# Lab notebook: nanobody variants against an IrrE N-terminal-like domain protein

The target is the IrrE N-terminal-like domain-containing protein from Chloroflexota.

Target sequence: MVNPRLKSEKILADLQYNFQDFTIDHFIKWIGELKSRRILSYPLNMSAGLFGAWLTDDEEPNEYIFYRADVPPMHQIHIQLHELAHFLLGHPTLHITRELLAAALRGEGELPFNELARLRSTLKPEDSRSIREVESEILASVIQEQIIRHSQLDQLTRGISSDKNIANYLKDLGMI

Starting nanobody, numbered sequentially along the chain shown: EVQLVESGGGLVQAGGSLRLSCVASGITISDNSMAWYRQPPGNERDWVATIAYDIPQYADSVKGRFTVSRDNAKNTLYLQMNSLEPEDTATYYCWDNSYDIWGQGTLVTVSS

Computed backbone of the complex, before any changes:
């Protein structure tokens, strides 16, 4: 059996993404271009206990990521990575019409969270957690580890640039 | 340097209005997801409103009273606050999702 973490690391490596100066918007655009899809990410005011969804357009090559807006910023980024992971893993999803999309954005309709959860459930009814949700969380976590690591390197590099003696020392060590 | 600078806070009577501004420099905000948060005295920072792709979303406590908007020509995010009440008293912060940066905040005090 394939190790889930190794699978996630291979998917990430195949993206060939440069995590320097990461922004979630640039990452989403990169993936969309790589996959020939337009990926759009929408913050929504969601009911308690709901965090996000990935749905596909029923007519155009558009993918829609929805995430709850009332959580801290790093949580918002993680939700987007989790839903993007469903897409990258090729998990099943529901099609949405432009009419339902517009209604959801206006707060006039509900996204089909229950139908989506059933579509992605495991075959074992005693499982408290969907296999597909676990796969998505592992991939999202692998990506987030890269974001955090490169954010720390970027901060160190910027601090070093303001102190040229330390910057020269670290260049000699090959650390920048 | 990338900065967000809020302004427009102050003292206002209940029922009054204020417009907050958040001027961005060093970045272009036209396509960014941006938000307003507020921190009431002695409390945690709460989400107020977000705008993405020119589509606003609001916390239930402010819906119908507050309007978030942006002016791309001025590189500025706005929060129009109407029908203000004492519970709206807080330091208001703008945030840019794309760059994960915050402003320094502007204080709004709503008196009875």
């Amino acid at each position: 059996m394939v190790n889930p973490r190794l699978k996630s690391e291979k998917i990430l490596a195949d993206l060939q993404y440069n995590f320097q100066d990461f922004t979630i918007d640039h990452f989403i655009k990169w993936i969309g271009e790589l996959k020939s899809r337009r990926i759009l990410s929408y913050p929504l005011n969601m009911s308690a206990g709901l965090f996000g969804a990935w749905l596909t357009d029923d007519e155009e090559p558009n993918e829609y990521i929805f995430y709850r807006a009332d959580v801290p910023p790093m949580h918002q980024i993680h939700i987007q990575l989790h839903e993007l992971a469903h897409f990258l893993l090729g998990h099943p999803t529901l099609h949405i019409t432009r009419e339902l999309l517009a209604a959801a954005l206006r707060g006039e309709g509900e996204l089909p969270f229950n139908e989506l959860a059933r579509l992605r459930s495991t075959l074992k009814p005693e499982d408290s957690r969907s296999i597909r949700e676990v796969e998505s969380e592992i991939l999202a976590s692998v990506i987030q580890e890269q974001i955090i690591r490169h954010s720390q390197l970027d901060q160190l590099t910027r601090g070093i640039s303001s102190d040229k003696n330390i910057a020269n020392y670290l260049k000699d060590l090959g650390m920048i | 340097e990338v900065q967000l600078v809020e302004s427009g806070g102050g003292l206002v009577q209940a029922g009054g209005s204020l417009r907050l501004s958040c001027v961005a420099s060093g970045i272009t905000i036209s396509d960014n997801s941006m938000a307003w948060y507020r921190q009431p005295p002695g409390n945690e920072r709460d989400w107020v409103a977000t705008i993405a792709y020119d589509i606003p979303q609001y916390a239930d406590s402010v819906k119908g009273r507050f309007t978030v908007s942006r002016d791309n020509a001025k590189n500025t995010l706005y929060l129009q606050m109407n029908s203000l009440e004492p519970e709206d008293t807080a330091t208001y912060y703008c945030w840019d999702n794309s760059y994960d940066i915050w402003g320094q905040g502007t204080l709004v005090t709503v008196s009875s």

Nobody measured binding here; every structure and every effect described below was computed by a structure prediction model.

## Asn97→Gln with Asp100→Asn

This variant carried two mutations in CDR3, Asn97→Gln and Asp100→Asn. It ranked better than the starting design in the predictions, and both mutations were carried forward. Asn97 had only grazed the target, near Ile24, Asp25, Tyr67, Ile77 and Gln80. Gln97 lay against the target's Ile24 and hydrogen-bonded to Asp25, Tyr67 and Gln80. Residue 100 stayed marginal: Asp100 had been close to the target's Pro73 and Met74, and Asn100 was close to Met74 alone. The likely reason for the gain is the longer side chain at 97, which kept its amide while reaching polar partners, though the two mutations were not tested apart.

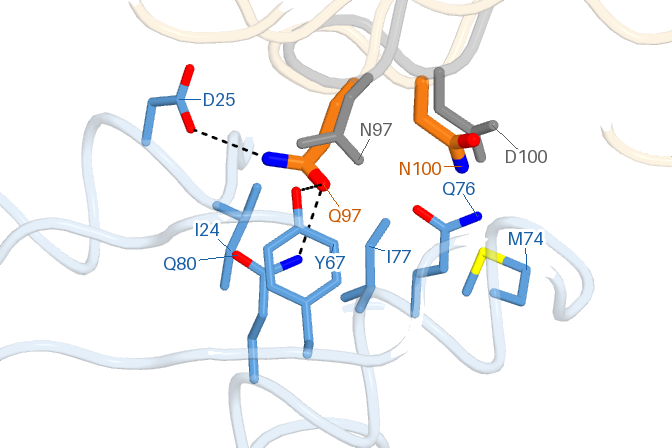
Close-up of Asn97→Gln and Asp100→Asn with target residues including Ile24, Asp25, Tyr67 and Gln80; the old side chains are gray, the new ones orange and the target's residues blue. Only one of the repeated predictions is pictured each time, with dashes for its possible hydrogen bonds; the description keeps to bonds found in a majority of the models.

## Thr50→Ser

The next mutation, Thr50→Ser, was in CDR2. Predicted affinity rose, and Ser50 joined the best design so far. Both residues sat against the target's Pro43, so the direct contact hardly changed. Elsewhere, the binder's Ser98 now also touched the target's Asp25. Serine is one methyl group smaller than threonine, and a little less crowding beside Pro43 may have helped, but the contacts explain this result only weakly.

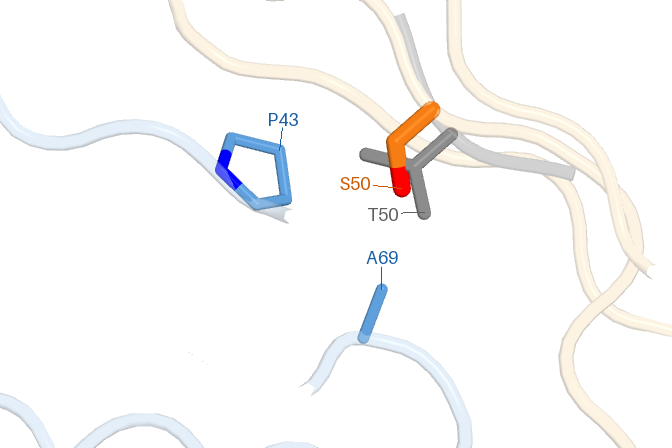
Close-up of Thr50→Ser with the target's Pro43 and Ala69.

## Ile55→His with Gln57→Leu

Two CDR2 mutations came together here, Ile55→His and Gln57→Leu. Computed binding went down sharply, so the best design so far stood. Ile55 had rested on the target's Leu105; His55 stayed there and added a hydrogen bond to that residue's backbone. Gln57 had touched Leu44 while its side chain hydrogen-bonded to the backbones of Asn45 and Leu105. Leu57 touched Pro43 and Leu44 but made neither hydrogen bond, and the binder's Asp60 lost its own to Asn45. A plausible cause is that leucine's purely hydrophobic side chain cannot replace glutamine's polar contacts, though histidine's share is unknown.

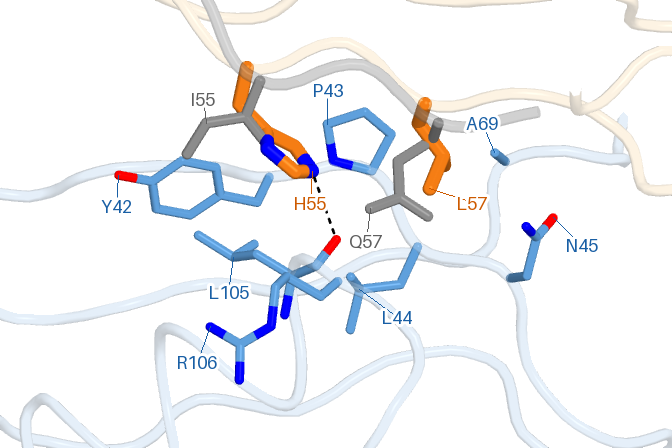
Close-up of Ile55→His and Gln57→Leu with target residues including Pro43, Leu44, Asn45 and Leu105.

## Ser33→Thr

Ser33→Thr was a single mutation in CDR1. The variant ranked about level with the best design so far and was not carried forward. Ser33 had only been near the target's Asp25. Thr33 was near Asp25, Pro43 and Tyr67, again without a firm contact. The added methyl group apparently found little to do.

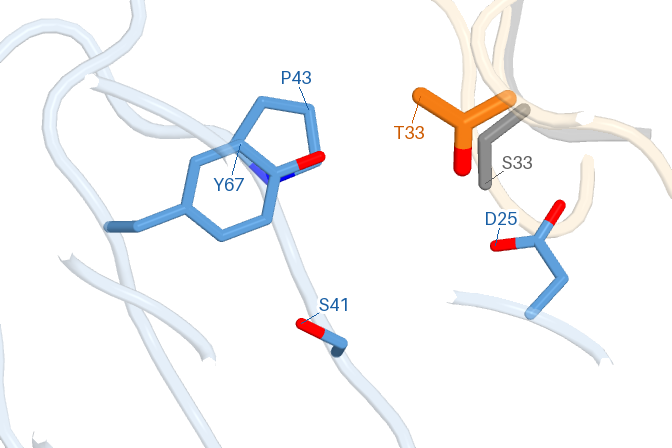
Close-up of Ser33→Thr with the target's Asp25, Ser41, Pro43 and Tyr67.

## Ser50→Thr with Ile55→His

This variant paired two CDR2 mutations, Ser50→Thr and Ile55→His. It ranked far worse in the predictions. Thr50 still met the target's Pro43, and His55 touched Tyr42 as well as Leu105. New contacts appeared too: Ser33 hydrogen-bonded to the target's Tyr67, and the binder's Tyr99 lay on Thr23. In CDR3, however, Gln97 lost its hydrogen bond to Asp25, and the backbone of Ser98 lost one to Thr23. Polar histidine may suit the greasy Leu105 less well than isoleucine, but the pair leaves that unproven.

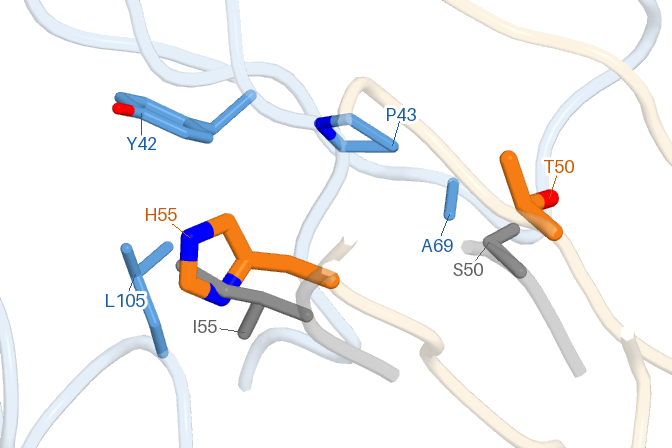
Close-up of Ser50→Thr and Ile55→His with the target's Tyr42, Pro43, Ala69 and Leu105.

## Ala52→Val with Tyr58→Glu

Ala52→Val and Tyr58→Glu, both in CDR2, were made together. Predicted binding was much weaker, and neither was kept. Val52 touched the target's Tyr42 in addition to Pro43, where Ala52 had sat. Position 58 kept its hydrogen bond to Asn45, which comes from the binder's backbone and not from the side chain. Around them, Ser50 left Pro43, Gln57 lost its bond to the backbone of Asn45, and Gln97 lost Gln80. The bulkier valine may have disturbed its neighbors, but the added negative charge of glutamate is an equally open suspect.

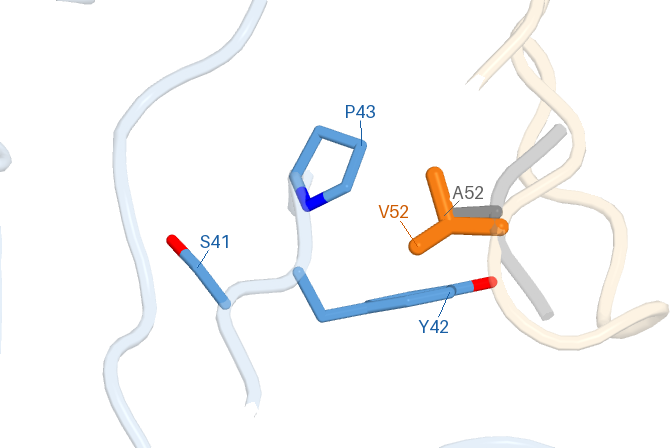
Close-up of Ala52→Val with the target's Ser41, Tyr42 and Pro43.

## Tyr53→Phe with Trp95→Ile

One mutation fell in CDR2, Tyr53→Phe, and one in CDR3, Trp95→Ile. Predicted affinity fell steeply. In the best design so far, Tyr53 lay on the target's Leu40 and Tyr42 and its side chain hydrogen-bonded to the backbone of Ser41, while Trp95 covered Pro73. The model gave no trustworthy placement for the variant, so its new contacts cannot be read. Phenylalanine lacks tyrosine's hydroxyl and isoleucine lacks tryptophan's broad aromatic surface; either loss could have contributed.

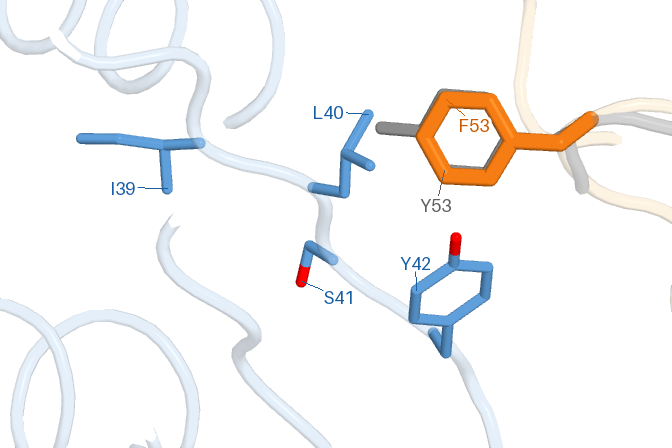
Close-up of Tyr53→Phe, with the variant laid onto the earlier design's pose, and the target's Ile39, Leu40, Ser41 and Tyr42.

## Ser50→Arg with Trp95→Gly

Here Ser50→Arg in CDR2 accompanied Trp95→Gly in CDR3. The variant ranked far worse by prediction. Ser50 had rested on the target's Pro43 and Trp95 on Pro73. Once more the predicted placement was too uncertain to interpret. Glycine removes the whole tryptophan side chain, and arginine brings bulk and charge to a spot held by a small residue, so both changes are plausible causes.

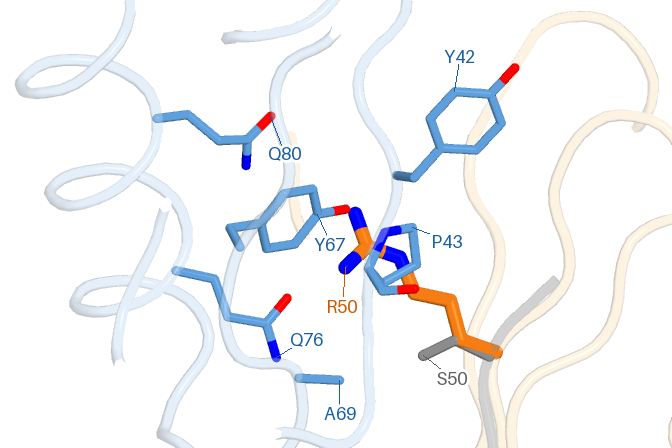
Close-up of Ser50→Arg, with the variant laid onto the earlier design's pose, and target residues including Tyr42, Pro43, Tyr67 and Gln80.

## Tyr53→Asn with Trp95→Phe

The same two positions met again in Tyr53→Asn and Trp95→Phe. Computed binding dropped by a large margin. Asn53 kept the hydrogen bond to the backbone of the target's Ser41 and some contact with Tyr42, but lost Leu40. Phe95 still lay on Pro73, and Gln97 lost its bond to Gln80. Small, polar asparagine probably offers the hydrophobic Leu40 too little, although the smaller aromatic ring at 95 may also have counted.

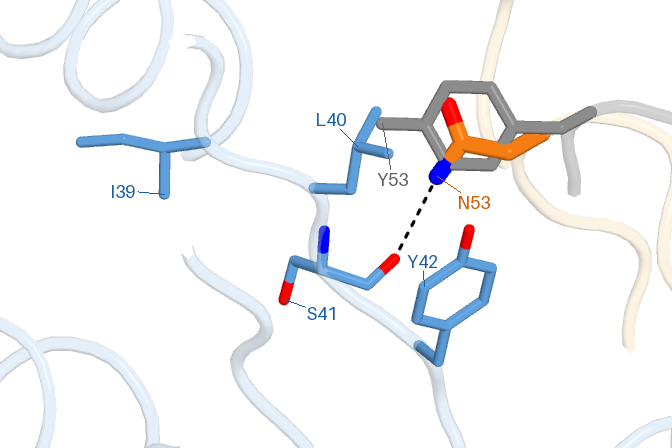
Close-up of Tyr53→Asn with the target's Ile39, Leu40, Ser41 and Tyr42.

## Gln57→Leu

Gln57→Leu was now made alone in CDR2. Predicted binding was far weaker. The binder took up a different pose, with Leu57 against the target's Arg98 and Ala102 instead of Leu44, and without the hydrogen bonds to the backbones of Asn45 and Leu105. This single mutation shows that leucine at 57 is enough to cause a large predicted loss, perhaps because it cannot form those polar contacts.

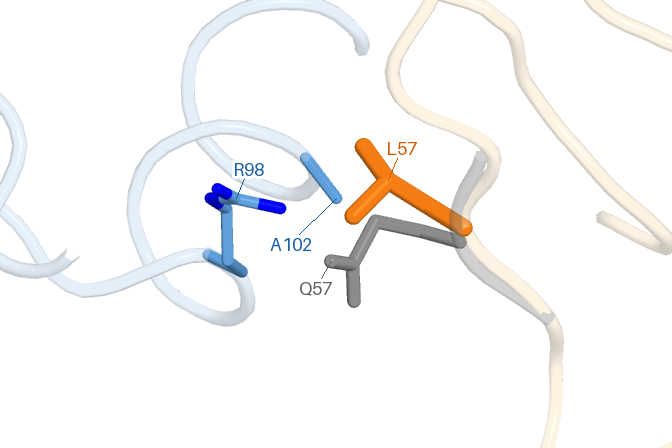
Close-up of Gln57→Leu, with the old binder laid onto the new pose, and the target's Arg98 and Ala102.

## Gln97→Ile

A lone CDR3 mutation followed, Gln97→Ile. The variant ranked far below the best design so far in the predictions. Gln97 had touched the target's Ile24 and Asp25 and hydrogen-bonded to Asp25, Tyr67 and Gln80. In a shifted pose, Ile97 instead met Glu33 and Ser36. Contacts from the binder's Tyr37, Tyr53 and Gln57 were lost as well. Isoleucine's side chain cannot hydrogen-bond, which makes it a poor match for that polar group.

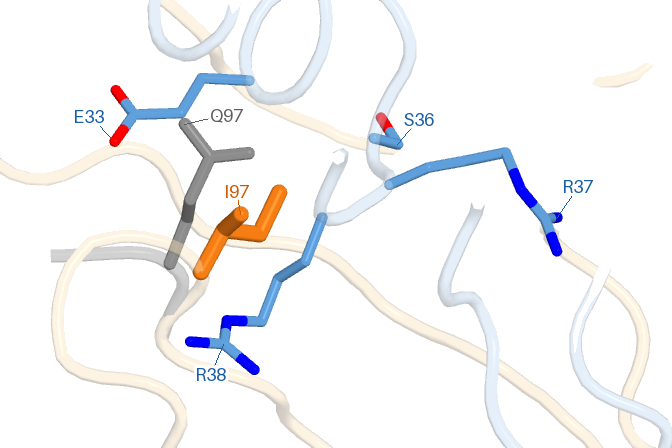
Close-up of Gln97→Ile, with the old binder laid onto the new pose, and the target's Glu33, Ser36, Arg37 and Arg38.

## Tyr58→Gly with Gln97→Lys

Tyr58→Gly in CDR2 was combined with Gln97→Lys in CDR3. Predicted affinity was essentially unchanged, and the best design so far stayed in place. Lys97 formed a salt bridge with the target's Asp25, kept the hydrogen bond to Gln80 and touched Ile24 and Tyr67. Gly58 kept the backbone hydrogen bond to Asn45, while Gln57 lost its own bond to Asn45. Lysine's positive charge suits Asp25, which may explain why it stood in for glutamine here.

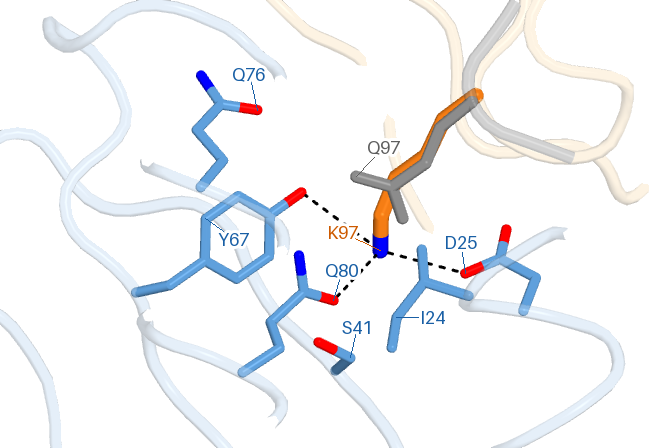
Close-up of Gln97→Lys with target residues including Ile24, Asp25, Tyr67 and Gln80.

## Tyr53→Leu

Tyr53→Leu was tested by itself in CDR2. Computed binding went down by a large amount. Leu53 still reached the target's Tyr42 but lost both Leu40 and the hydrogen bond to the backbone of Ser41. Leucine is hydrophobic, yet it is smaller than tyrosine and has neither ring nor hydroxyl, so greasiness alone was apparently not enough.

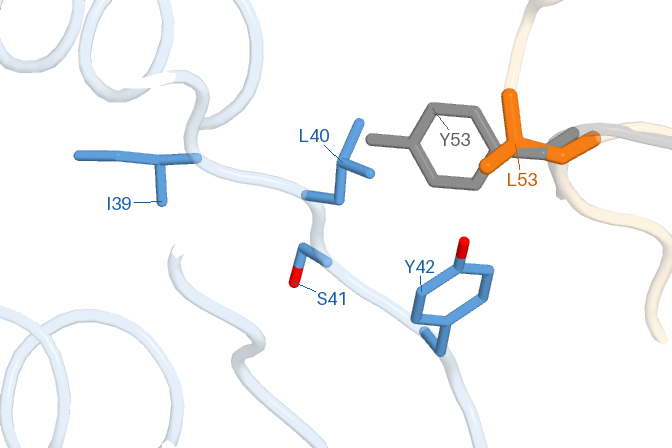
Close-up of Tyr53→Leu with the target's Ile39, Leu40, Ser41 and Tyr42.

## Tyr99→Asn with Asn100→Gln

Two neighboring CDR3 residues changed together, Tyr99→Asn and Asn100→Gln. The variant ranked better in the predictions, and both mutations were carried forward. Residue 99 stayed at the margin, near the target's Thr23, before and after. Asn100 had been equally marginal, but Gln100 settled against Thr23 and Ile77, and its side chain hydrogen-bonded to the backbone of Ile24. The binder's Asn32 and Ser33 gained hydrogen bonds to Asp25 and Tyr67, while Tyr53 lost its bond to Ser41. Glutamine's extra length at 100 probably helped, but the pair was not separated.

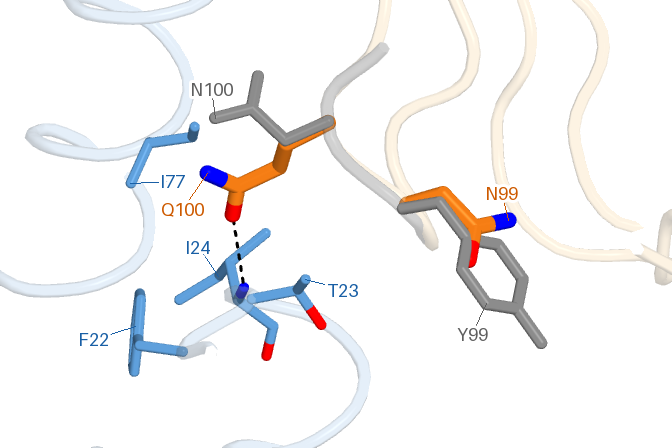
Close-up of Tyr99→Asn and Asn100→Gln with the target's Phe22, Thr23, Ile24 and Ile77.

## Gln57→Leu with Ala59→Gly

Gln57→Leu returned, now with Ala59→Gly beside it in CDR2. Predicted affinity fell heavily. Gln57 had held its contacts with the target's Leu44, Asn45 and Leu105, while Ala59 had merely been near Asn45. No dependable placement emerged for the variant. The loss fits leucine's earlier failure alone at 57; glycine's effect remains unknown.

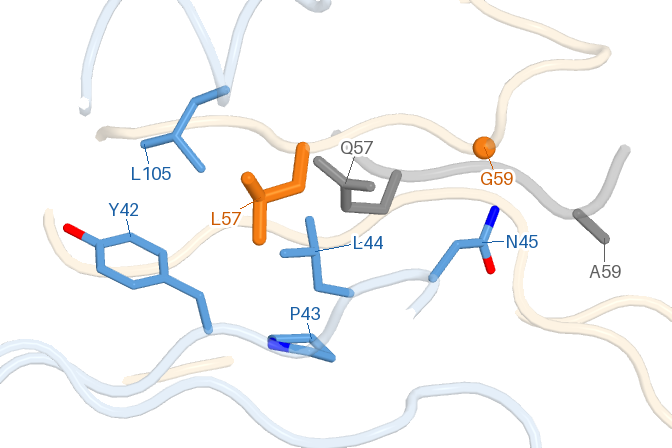
Close-up of Gln57→Leu and Ala59→Gly with the target's Tyr42, Pro43, Leu44, Asn45 and Leu105.

## Tyr53→Leu with Asn99→Arg

Tyr53→Leu in CDR2 came back alongside Asn99→Arg in CDR3. Predicted binding was far weaker again. Leu53 touched the target's Tyr42 and Leu105 but not Leu40, and Arg99 remained only near Thr23. Ser33 lost Tyr67, Ser50 lost Pro43, and Gln57 lost its bond to the backbone of Leu105. Leucine's smaller, non-aromatic side chain is a likely contributor, as before, with arginine's part unresolved.

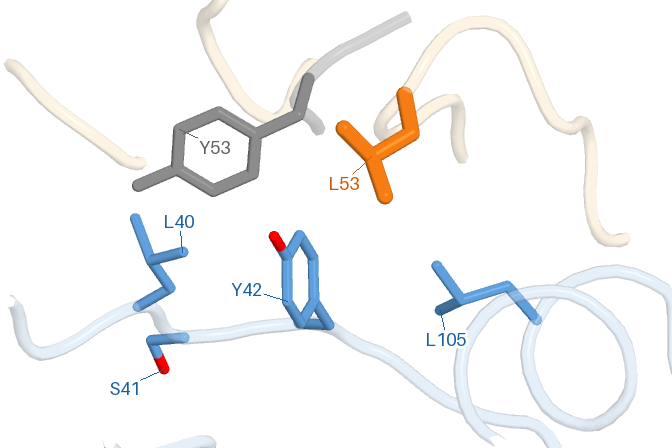
Close-up of Tyr53→Leu with the target's Leu40, Ser41, Tyr42 and Leu105.

## Gln57→Lys with Ser98→Tyr

The pair here was Gln57→Lys in CDR2 and Ser98→Tyr in CDR3. The variant ranked about the same as the best design so far, which was retained. Lys57 stayed on the target's Leu44 and kept its hydrogen bond to the backbone of Leu105, but lost the one to Asn45. Tyr98 kept its backbone hydrogen bonds to Thr23 and Asp25 and added contact with His26, while losing the side-chain bond to Asp25. The binder's Trp47 and Asp60 also let go of Asn45. Lysine, unlike leucine, can still hydrogen-bond, which may be why 57 tolerated it.

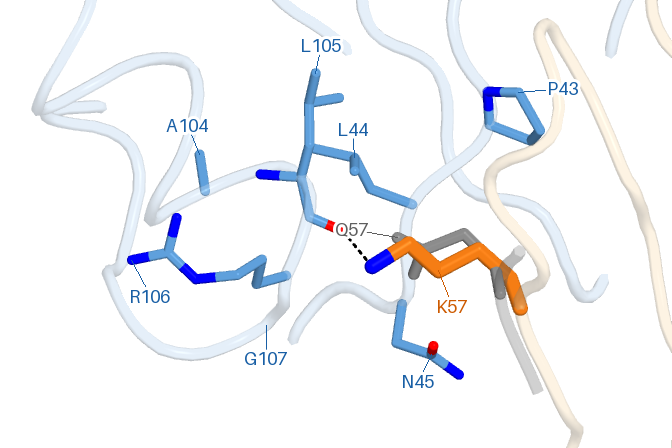
Close-up of Gln57→Lys with target residues including Leu44, Asn45, Leu105 and Arg106.

## Final sequence

The overall best was the variant that brought in Asn99 and Gln100, on top of Ser50 and Gln97. It ranked far better than the starting design in the predictions, and its modelled interface was confident.

Final design: EVQLVESGGGLVQAGGSLRLSCVASGITISDNSMAWYRQPPGNERDWVASIAYDIPQYADSVKGRFTVSRDNAKNTLYLQMNSLEPEDTATYYCWDQSNQIWGQGTLVTVSS

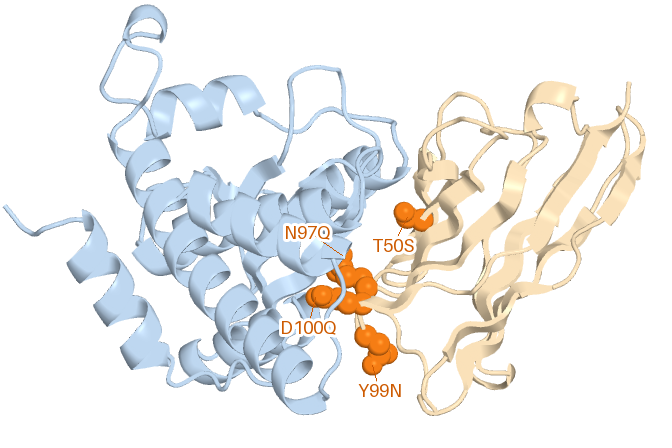
The whole final complex, with the target in pale blue, the binder in pale orange and the side chains that differ from the start as orange spheres.

## What this target wants from a binder

The predictions favor a CDR2 that lies on the target's strand residues 40 to 44 and on Leu105. At 53 they favor tyrosine: leucine alone was far worse, and phenylalanine and asparagine failed only in pairs, so their own effects are less certain. At 57 they favor a side chain that can hydrogen-bond. Glutamine served best, lysine was tolerated alongside another mutation, and leucine is the one to avoid. Small serine is favored at 50, next to Pro43. Isoleucine at 55 and alanine at 52 are the safer choices, though their replacements were never tested alone.

In CDR3, the predictions favor a long polar side chain at 97, facing Asp25, Tyr67 and Gln80. Glutamine did well there and lysine held level in a pair, while isoleucine was far worse. Glutamine at 100 appears useful for reaching Thr23, Ile24 and Ile77, with the doubt that it arrived together with Asn99. Tryptophan at 95 covers Pro73 and is best kept, although every change to it had a partner.

Some positions look more forgiving. Threonine at 33 changed little, and glycine at 58 and tyrosine at 98 were each tolerated in a pair. The framework residues Tyr37, Trp47, Asp60 and Trp102 also touch the target in the final model, but they were never varied, so their importance is untested.